The target is a DUF2634 domain-containing protein.

Target sequence: MTDFGNDIMIANGEIVWNGDEIVMVEGERNVIQQAYLRCQADLGESLIFPEYGSTLRGYQGKSFTSESKIAAESEATQRLLMVGDGWIEEVLRCDVSLIEVNEKKKMLVQAKVKIRGVETPQDMDWSF

Starting minibinder sequence: SEDEKIAQALVAGLEEDKGSKPHTRRQLIIAFKLIMRELTKGMTPERKKRIFRKAKKRVNEILQ

Folding the sequences together gives this model.
């Protein structure tokens, strides 16, 4: 039985409440949440945890060439594998692209991962 | 109590991170999550909820 701990639930960039009570997340949903947050956070944004995050947001202000796409996908794969203590065993697919919504560019990450102890590979799909 | 001391440390850490440079709300929420996780590592969800309840008012003020 793999223990993925527990953490506060964050959805749509906000702390999730059930009435007065903070909502916690555990199990494979916690793995997925930690994967999302590690990719979304920028390296160096926290004084206390400067090594947490990625450089993925930096691609939003650049020409997104095929070389940049490959680099972004490599970084996203690396950050996914860093989640927890080997909680993600394998990244089966990782696609990073820029999409445009209402004339604003967003980074879209679409991945499929094998989570330790979970038979079915899990899909992830985020933009930021 | 020990839970109260941890709640105070959570608030202090978040204030320190916020004061180091301008932050967006998203950045502060992620910082809060990371500090909370580090200070309450290994604790049950119920104990983590108790600690947060002690810090809730101040944390919400910092996050705006």
């Amino acid at each position: 039985m793999t223990d993925f701990g527990n953490d506060i639930m964050i959805a749509n960039g906000e702390i999730v409440w059930n009435g007065d009570e903070i909502v916690m997340v555990e199990g494979e949903r916690n793995v997925i949440q930690q994967a999302y947050l590690r990719c979304q956070a920028d390296l160096g944004e926290s004084l206390i945890f400067p090594e947490y995050g990625s450089t993925l947001r930096g691609y939003q202000g650049k020409s997104f060439t095929s070389e940049s796409k490959i680099a972004a996908e490599s970084e996203a794969t690396q950050r996914l594998l860093m989640v927890g203590d080997g909680w993600i065993e394998e990244v089966l697919r990782c696609d990073v692209s820029l999409i445009e919504v209402n004339e604003k560019k967003k980074m879209l990450v679409q991945a499929k991962v094998k989570i330790r102890g979970v038979e079915t590979p899990q899909d992830m799909d985020w933009s930021f | 109590s020990e839970d109260e001391k941890i709640a105070q440390a959570l608030v202090a850490g978040l204030e320190e991170d916020k004061g180091s440079k301008p932050h967006t709300r998203r950045q502060l929420i992620i910082a809060f999550k990371l500090i909370m996780r580090e200070l309450t590592k290994g604790m049950t969800p119920e104990r983590k909820k108790r600690i947060f309840r002690k810090a809730k008012k101040r944390v919400n003020e910092i996050l705006q």

Every structure and effect described here is a computational prediction, and none has been confirmed by experiment.

## Mutant 1: K56→R

The starting design is our first template. Its K56, in helix 3, rests against target W17 and forms a salt bridge with target D20. The modeled complex suggests that K56→R leaves binding essentially unchanged.

Arginine touches the same residues and hydrogen-bonds to the D20 backbone, so one long, positive side chain seems to stand in for another. The template keeps lysine.

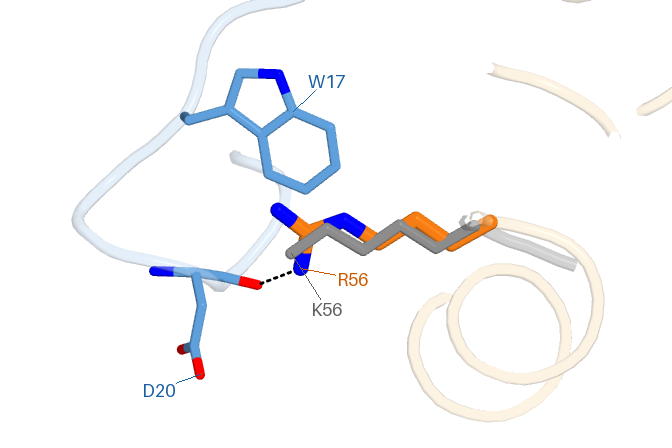
K56→R beside target W17 and D20, with the old side chain in gray, the new one in orange and target residues in blue. These views use one predicted model apiece and draw its polar contacts as dashes; the text follows the consensus of the predictions, so the two can differ.

## Mutant 2: K48→Q

Binder K48, also in helix 3, contacts target N6 and M24, hydrogen-bonding to the backbone and side chain of N6. K48→Q is predicted to be affinity-neutral.

Glutamine retains only the M24 contact, which suggests that those hydrogen bonds add little, perhaps because water can satisfy the same groups. K48 stays.

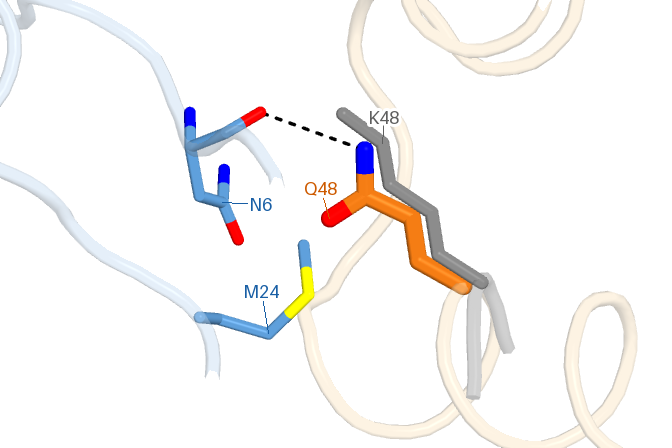
K48→Q with target N6 and M24.

## Mutant 3: K21→I + L34→K

In the binder's first loop, K21 touches target E45 and hydrogen-bonds to the backbone of G44 and E45. Binder L34, in helix 2, lies against target F49 and Y52. In this binder, K21→I + L34→K sharply reduces predicted binding.

I21 still touches E45 but loses the hydrogen bonds, while K34 puts a charge against the aromatic rings, where shedding water is probably costly. Either could explain the drop, and neither is kept.

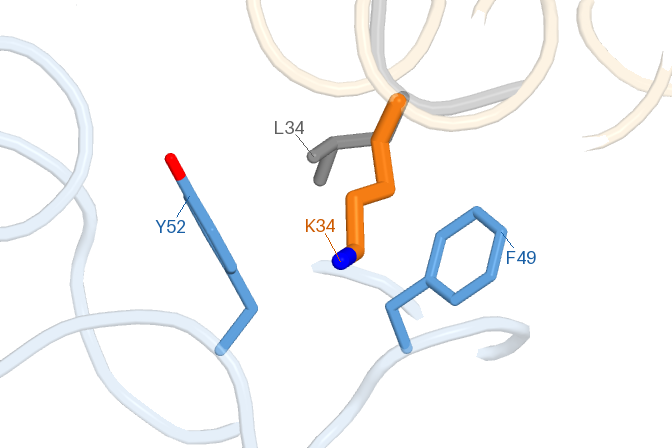
L34→K with target F49 and Y52.

## Mutant 4: D17→H + R26→Y

Binder D17, in helix 1, hydrogen-bonds to target S46 and the L47 backbone. Binder R26, in helix 2, touches target Q40 and pairs with E45, close to the target's positive R57. Modeled binding under D17→H + R26→Y is impaired.

H17 touches target S46 and I48 without hydrogen bonding. Y26 reaches target G13 and bonds to Q40, but the salt bridge is gone, and binder K21 and H23 also lose contacts with E45. A weaker polar network is the likely cause, though the substitutions cannot be separated. The template stands.

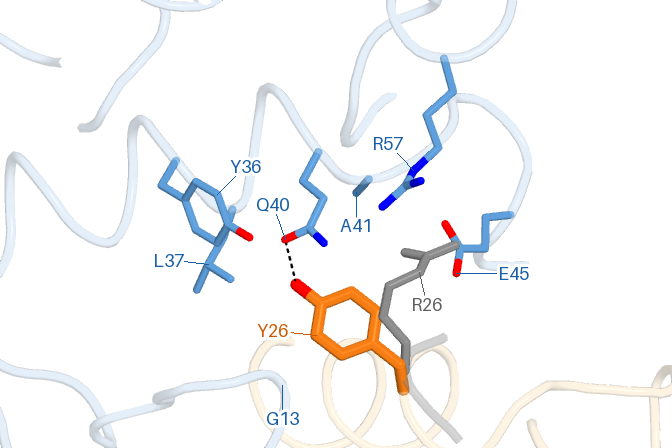
R26→Y among target residues including G13, Q40, E45 and R57.

## Mutant 5: I30→R

Binder I30, in helix 2, sits against target L37, A41 and Y52. With I30→R, the binder is expected to bind more tightly.

Arginine gives up Y52 but keeps L37 and A41 and forms a salt bridge with target E45, despite lying near target R57. Binder R26 leaves E45 and R57 for target G13 and the N12 backbone. This site appears to suit a side chain with a nonpolar stem and a positive tip. The mutant becomes the template.

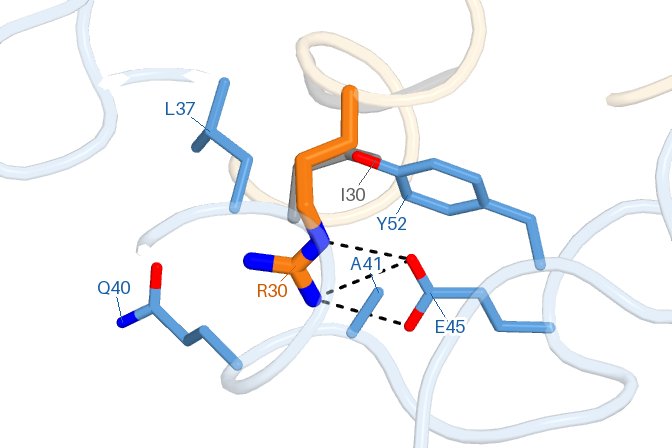
I30→R with target L37, Q40, A41, E45 and Y52.

## Mutant 6: E16→L

Binder E16, in helix 1, leans on target L47. Our model suggests that E16→L has no real effect on recognition of the target.

Leucine touches both L47 and I48, but the added nonpolar contact brings no evident benefit. E16 stays.

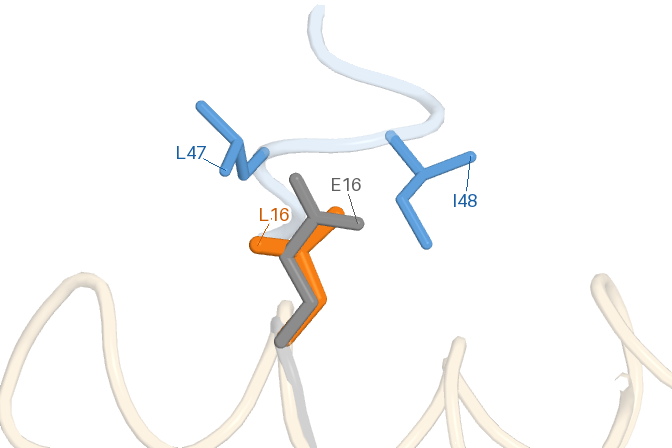
E16→L with target L47 and I48.

## Mutant 7: R25→Q + R30→V

These helix 2 arginines both form salt bridges: R25 with target E14, and R30 with target E45 as it lies along L37 and A41. The modeled complex suggests that R25→Q + R30→V greatly loosens binding relative to the template.

Q25 makes no lasting contact, V30 reaches only target Y52, and binder E16 and S20 slip off target L47. Losing positive partners for the target's glutamates plausibly drives the decline, although each position's share is unknown. Both arginines remain.

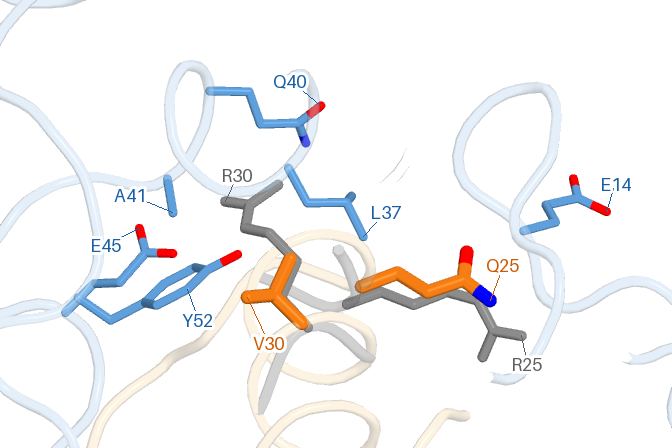
R25→Q + R30→V with target residues including E14, L37, E45 and Y52.

## Mutant 8: Q27→Y

Binder Q27, in helix 2, lies against target E45. The prediction for Q27→Y is affinity-reducing.

Tyrosine still touches E45, but binder H23 loses its hydrogen bond to that residue's backbone, and binder D17 and R26 no longer press against target L47 and G13, respectively. The bulky ring may be unsettling its surroundings. Glutamine is retained.

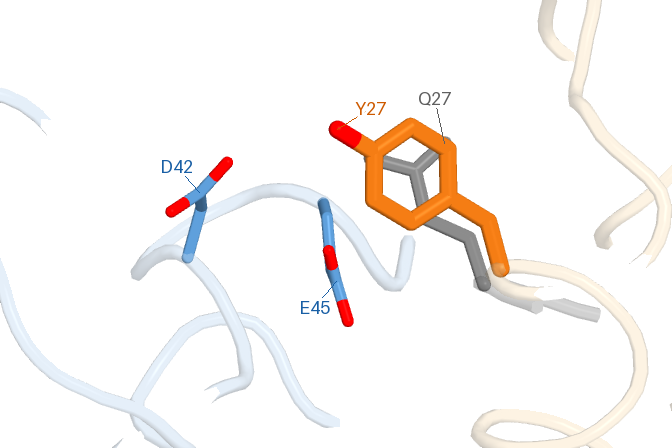
Q27→Y with target D42 and E45.

## Mutant 9: A31→I + K33→V

In binder helix 2, A31 has no persistent contact with the target, while K33 touches target I8, I10 and L37 and forms a salt bridge with D7. A31→I + K33→V is predicted to boost binding.

I31 now reaches target S46, and V33 keeps only I10. Binder Q27 gains a hydrogen bond to target E45, binder D17 gains one to the target's I48 backbone, and binder I35 meets target F49. A closer fit along this target loop may outweigh the lost salt bridge. The credit belongs to the pair, and both enter the template.

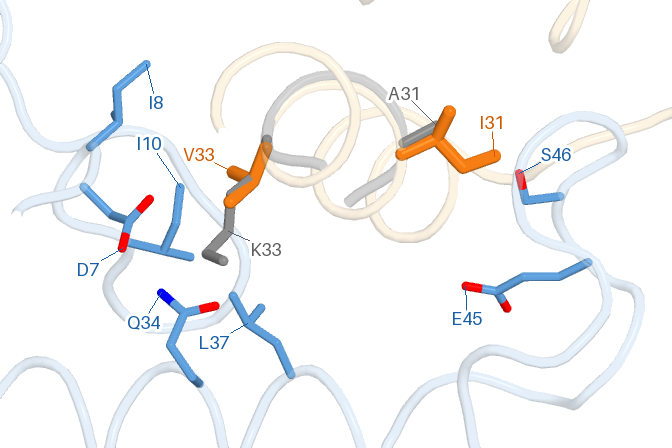
A31→I + K33→V with target residues including D7, I10, E45 and S46.

## Mutant 10: K49→E + R53→I

In binder helix 3, K49 contacts target E21, I22 and M24, and R53 forms a salt bridge with E21. Under K49→E + R53→I, computed binding is impaired.

E49 places a negative charge near E21, and I53 has no stable partner. Binder M43 also loses its backbone hydrogen bond to target N6. Replacing attraction with repulsion is a likely explanation, and the pair is dropped.

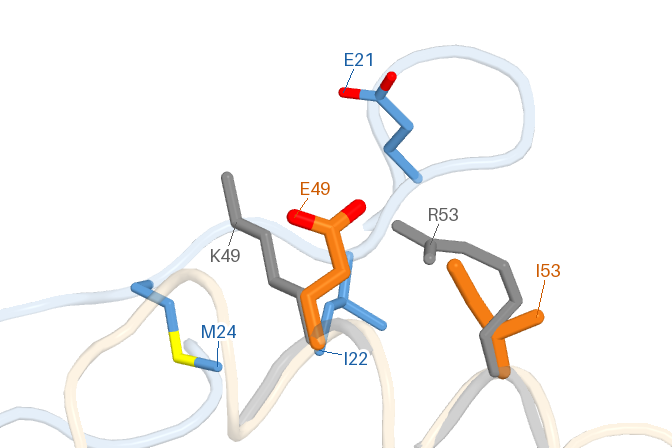
K49→E + R53→I with target E21, I22 and M24.

## Mutant 11: E16→L

In the current template, binder E16 still rests on target L47. With E16→L, this binder is expected to bind about as tightly.

Leucine touches only L47 this time, and binder R37 picks up a salt bridge with target D7. The same result in two backgrounds suggests that a greasier residue offers little here. The template is unchanged.

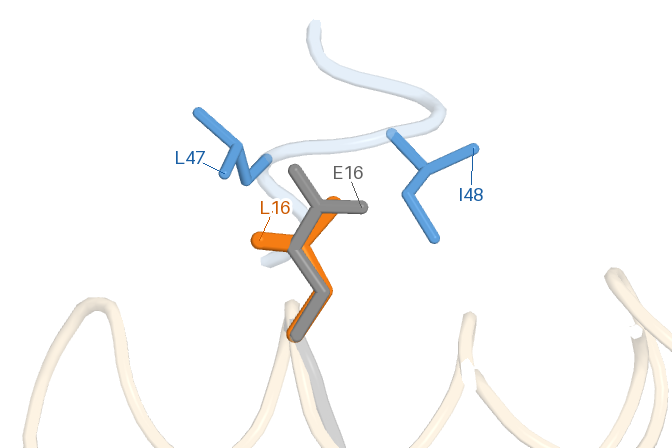
E16→L beside target L47 and I48.

## Mutant 12: R53→K

Binder R53 pairs with target E21. Our model suggests that R53→K leaves recognition of the target much as it is.

Lysine holds no consistent contact, so this salt bridge looks dispensable. That points toward K49→E as the trouble in mutant 10, though it is never tested alone. R53 stays.

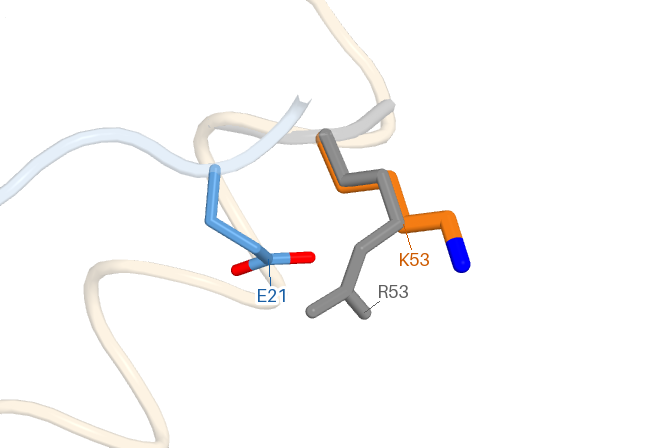
R53→K with target E21.

## Mutant 13: L34→A

Binder L34 sits against target F49 and Y52. In this binder, L34→A does not appreciably alter predicted binding.

Alanine keeps only F49, so leucine's bulk seems unnecessary. The decline in mutant 3 more likely reflects the charge introduced here, the loss of binder K21, or both. The template keeps leucine.

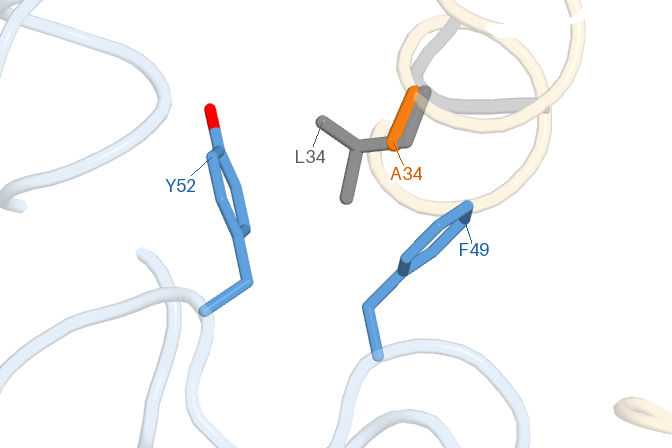
L34→A with target F49 and Y52.

## Mutant 14: H23→Y + P45→N

Binder H23, in the first loop, hydrogen-bonds to the backbone of target E45. Binder P45, in helix 3, touches target N6 and M24. Predicted binding under H23→Y + P45→N is severely impaired.

Both new residues keep those contacts, and N45 even adds a hydrogen bond to N6. Elsewhere, binder D17 and M43 lose hydrogen bonds to target I48 and N6, respectively, and binder K49 leaves M24. The contacts do not readily explain so large a drop. Proline's rigidity may help position helix 3, or tyrosine may strain the loop. Neither substitution is kept.

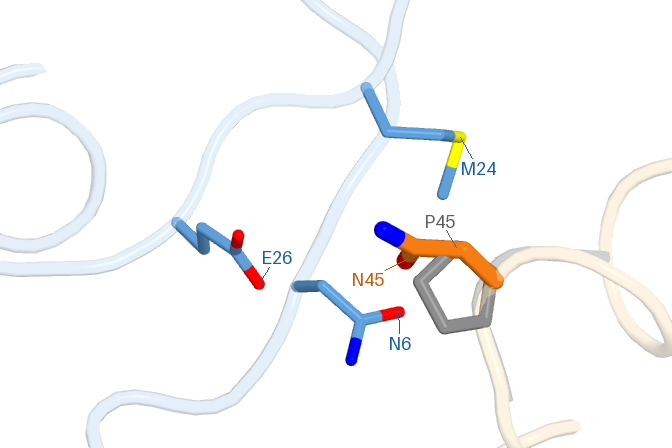
P45→N with target N6, M24 and E26.

## Mutant 15: G19→K

Binder G19, in helix 1, makes no regular contact with the target. With G19→K, the binder is expected to hold on about as tightly.

Lysine finds no partner either, as would be expected for a position outside the interface. Glycine stays.

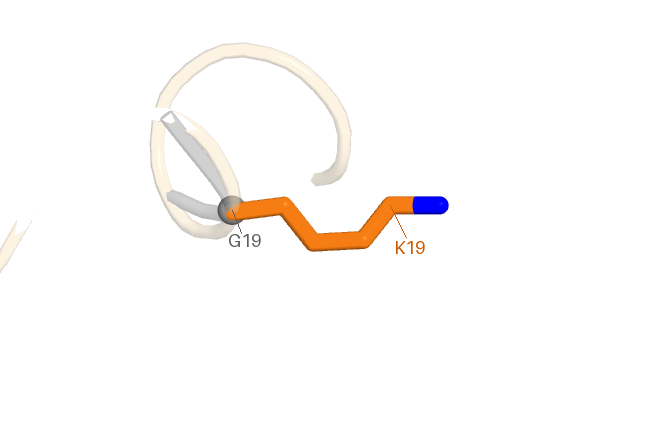
G19→K, with no target residue close enough to be drawn.

## Mutant 16: F32→L

Binder F32, in helix 2, presses against target I8 and I15. Our model suggests that F32→L enhances recognition of the target.

Leucine only grazes I15, but binder F52 now reaches I8. The smaller side chain may let helix 3 settle against the target, since leucine's own contacts do not explain the gain. The substitution joins the template.

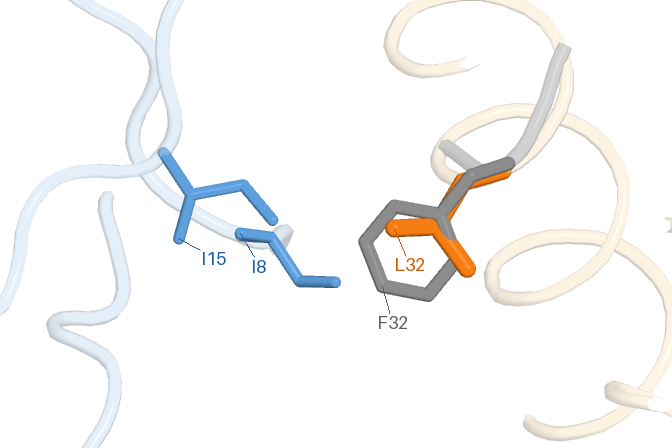
F32→L with target I8 and I15.

## What the target asks of a binder

The best design is mutant 16, which carries I30→R + A31→I + F32→L + K33→V and is predicted to bind far better than the start.

Final sequence: SEDEKIAQALVAGLEEDKGSKPHTRRQLIRILVLIMRELTKGMTPERKKRIFRKAKKRVNEILQ

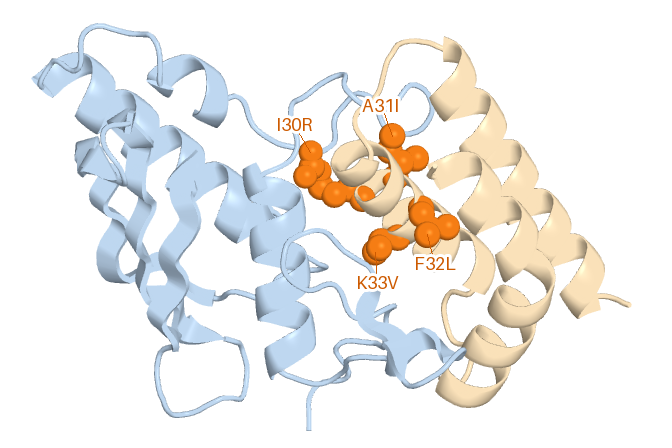
The final complex, with the target in pale blue, the binder in pale orange and side chains that differ from the start as orange spheres.

The predictions favor a binder whose helix 2 combines positive charge with well-sized nonpolar side chains. The clearest preferences are arginine at binder position 30, reaching past target L37 and A41 to E45, and leucine over phenylalanine at 32. Isoleucine at 31 and valine at 33 are favored as a pair.

Around the target loop from G44 to I48, the predictions favor hydrogen-bonding side chains: binder D17, K21, H23 and Q27. They also support keeping binder R25 near target E14, R26 near target N12, P45 near target N6 and K49 near target E21. Apart from Q27, this evidence comes from paired substitutions, so individual roles are less certain. Binder positions 16, 19, 48, 53 and 56 tolerate the single substitutions tried, and 34 accepts alanine.

The modeled results argue against tyrosine at binder position 27 and, more tentatively, against a charge facing target F49 and Y52, an acidic residue beside target E21, or removing the arginines that pair with target E14 and E45.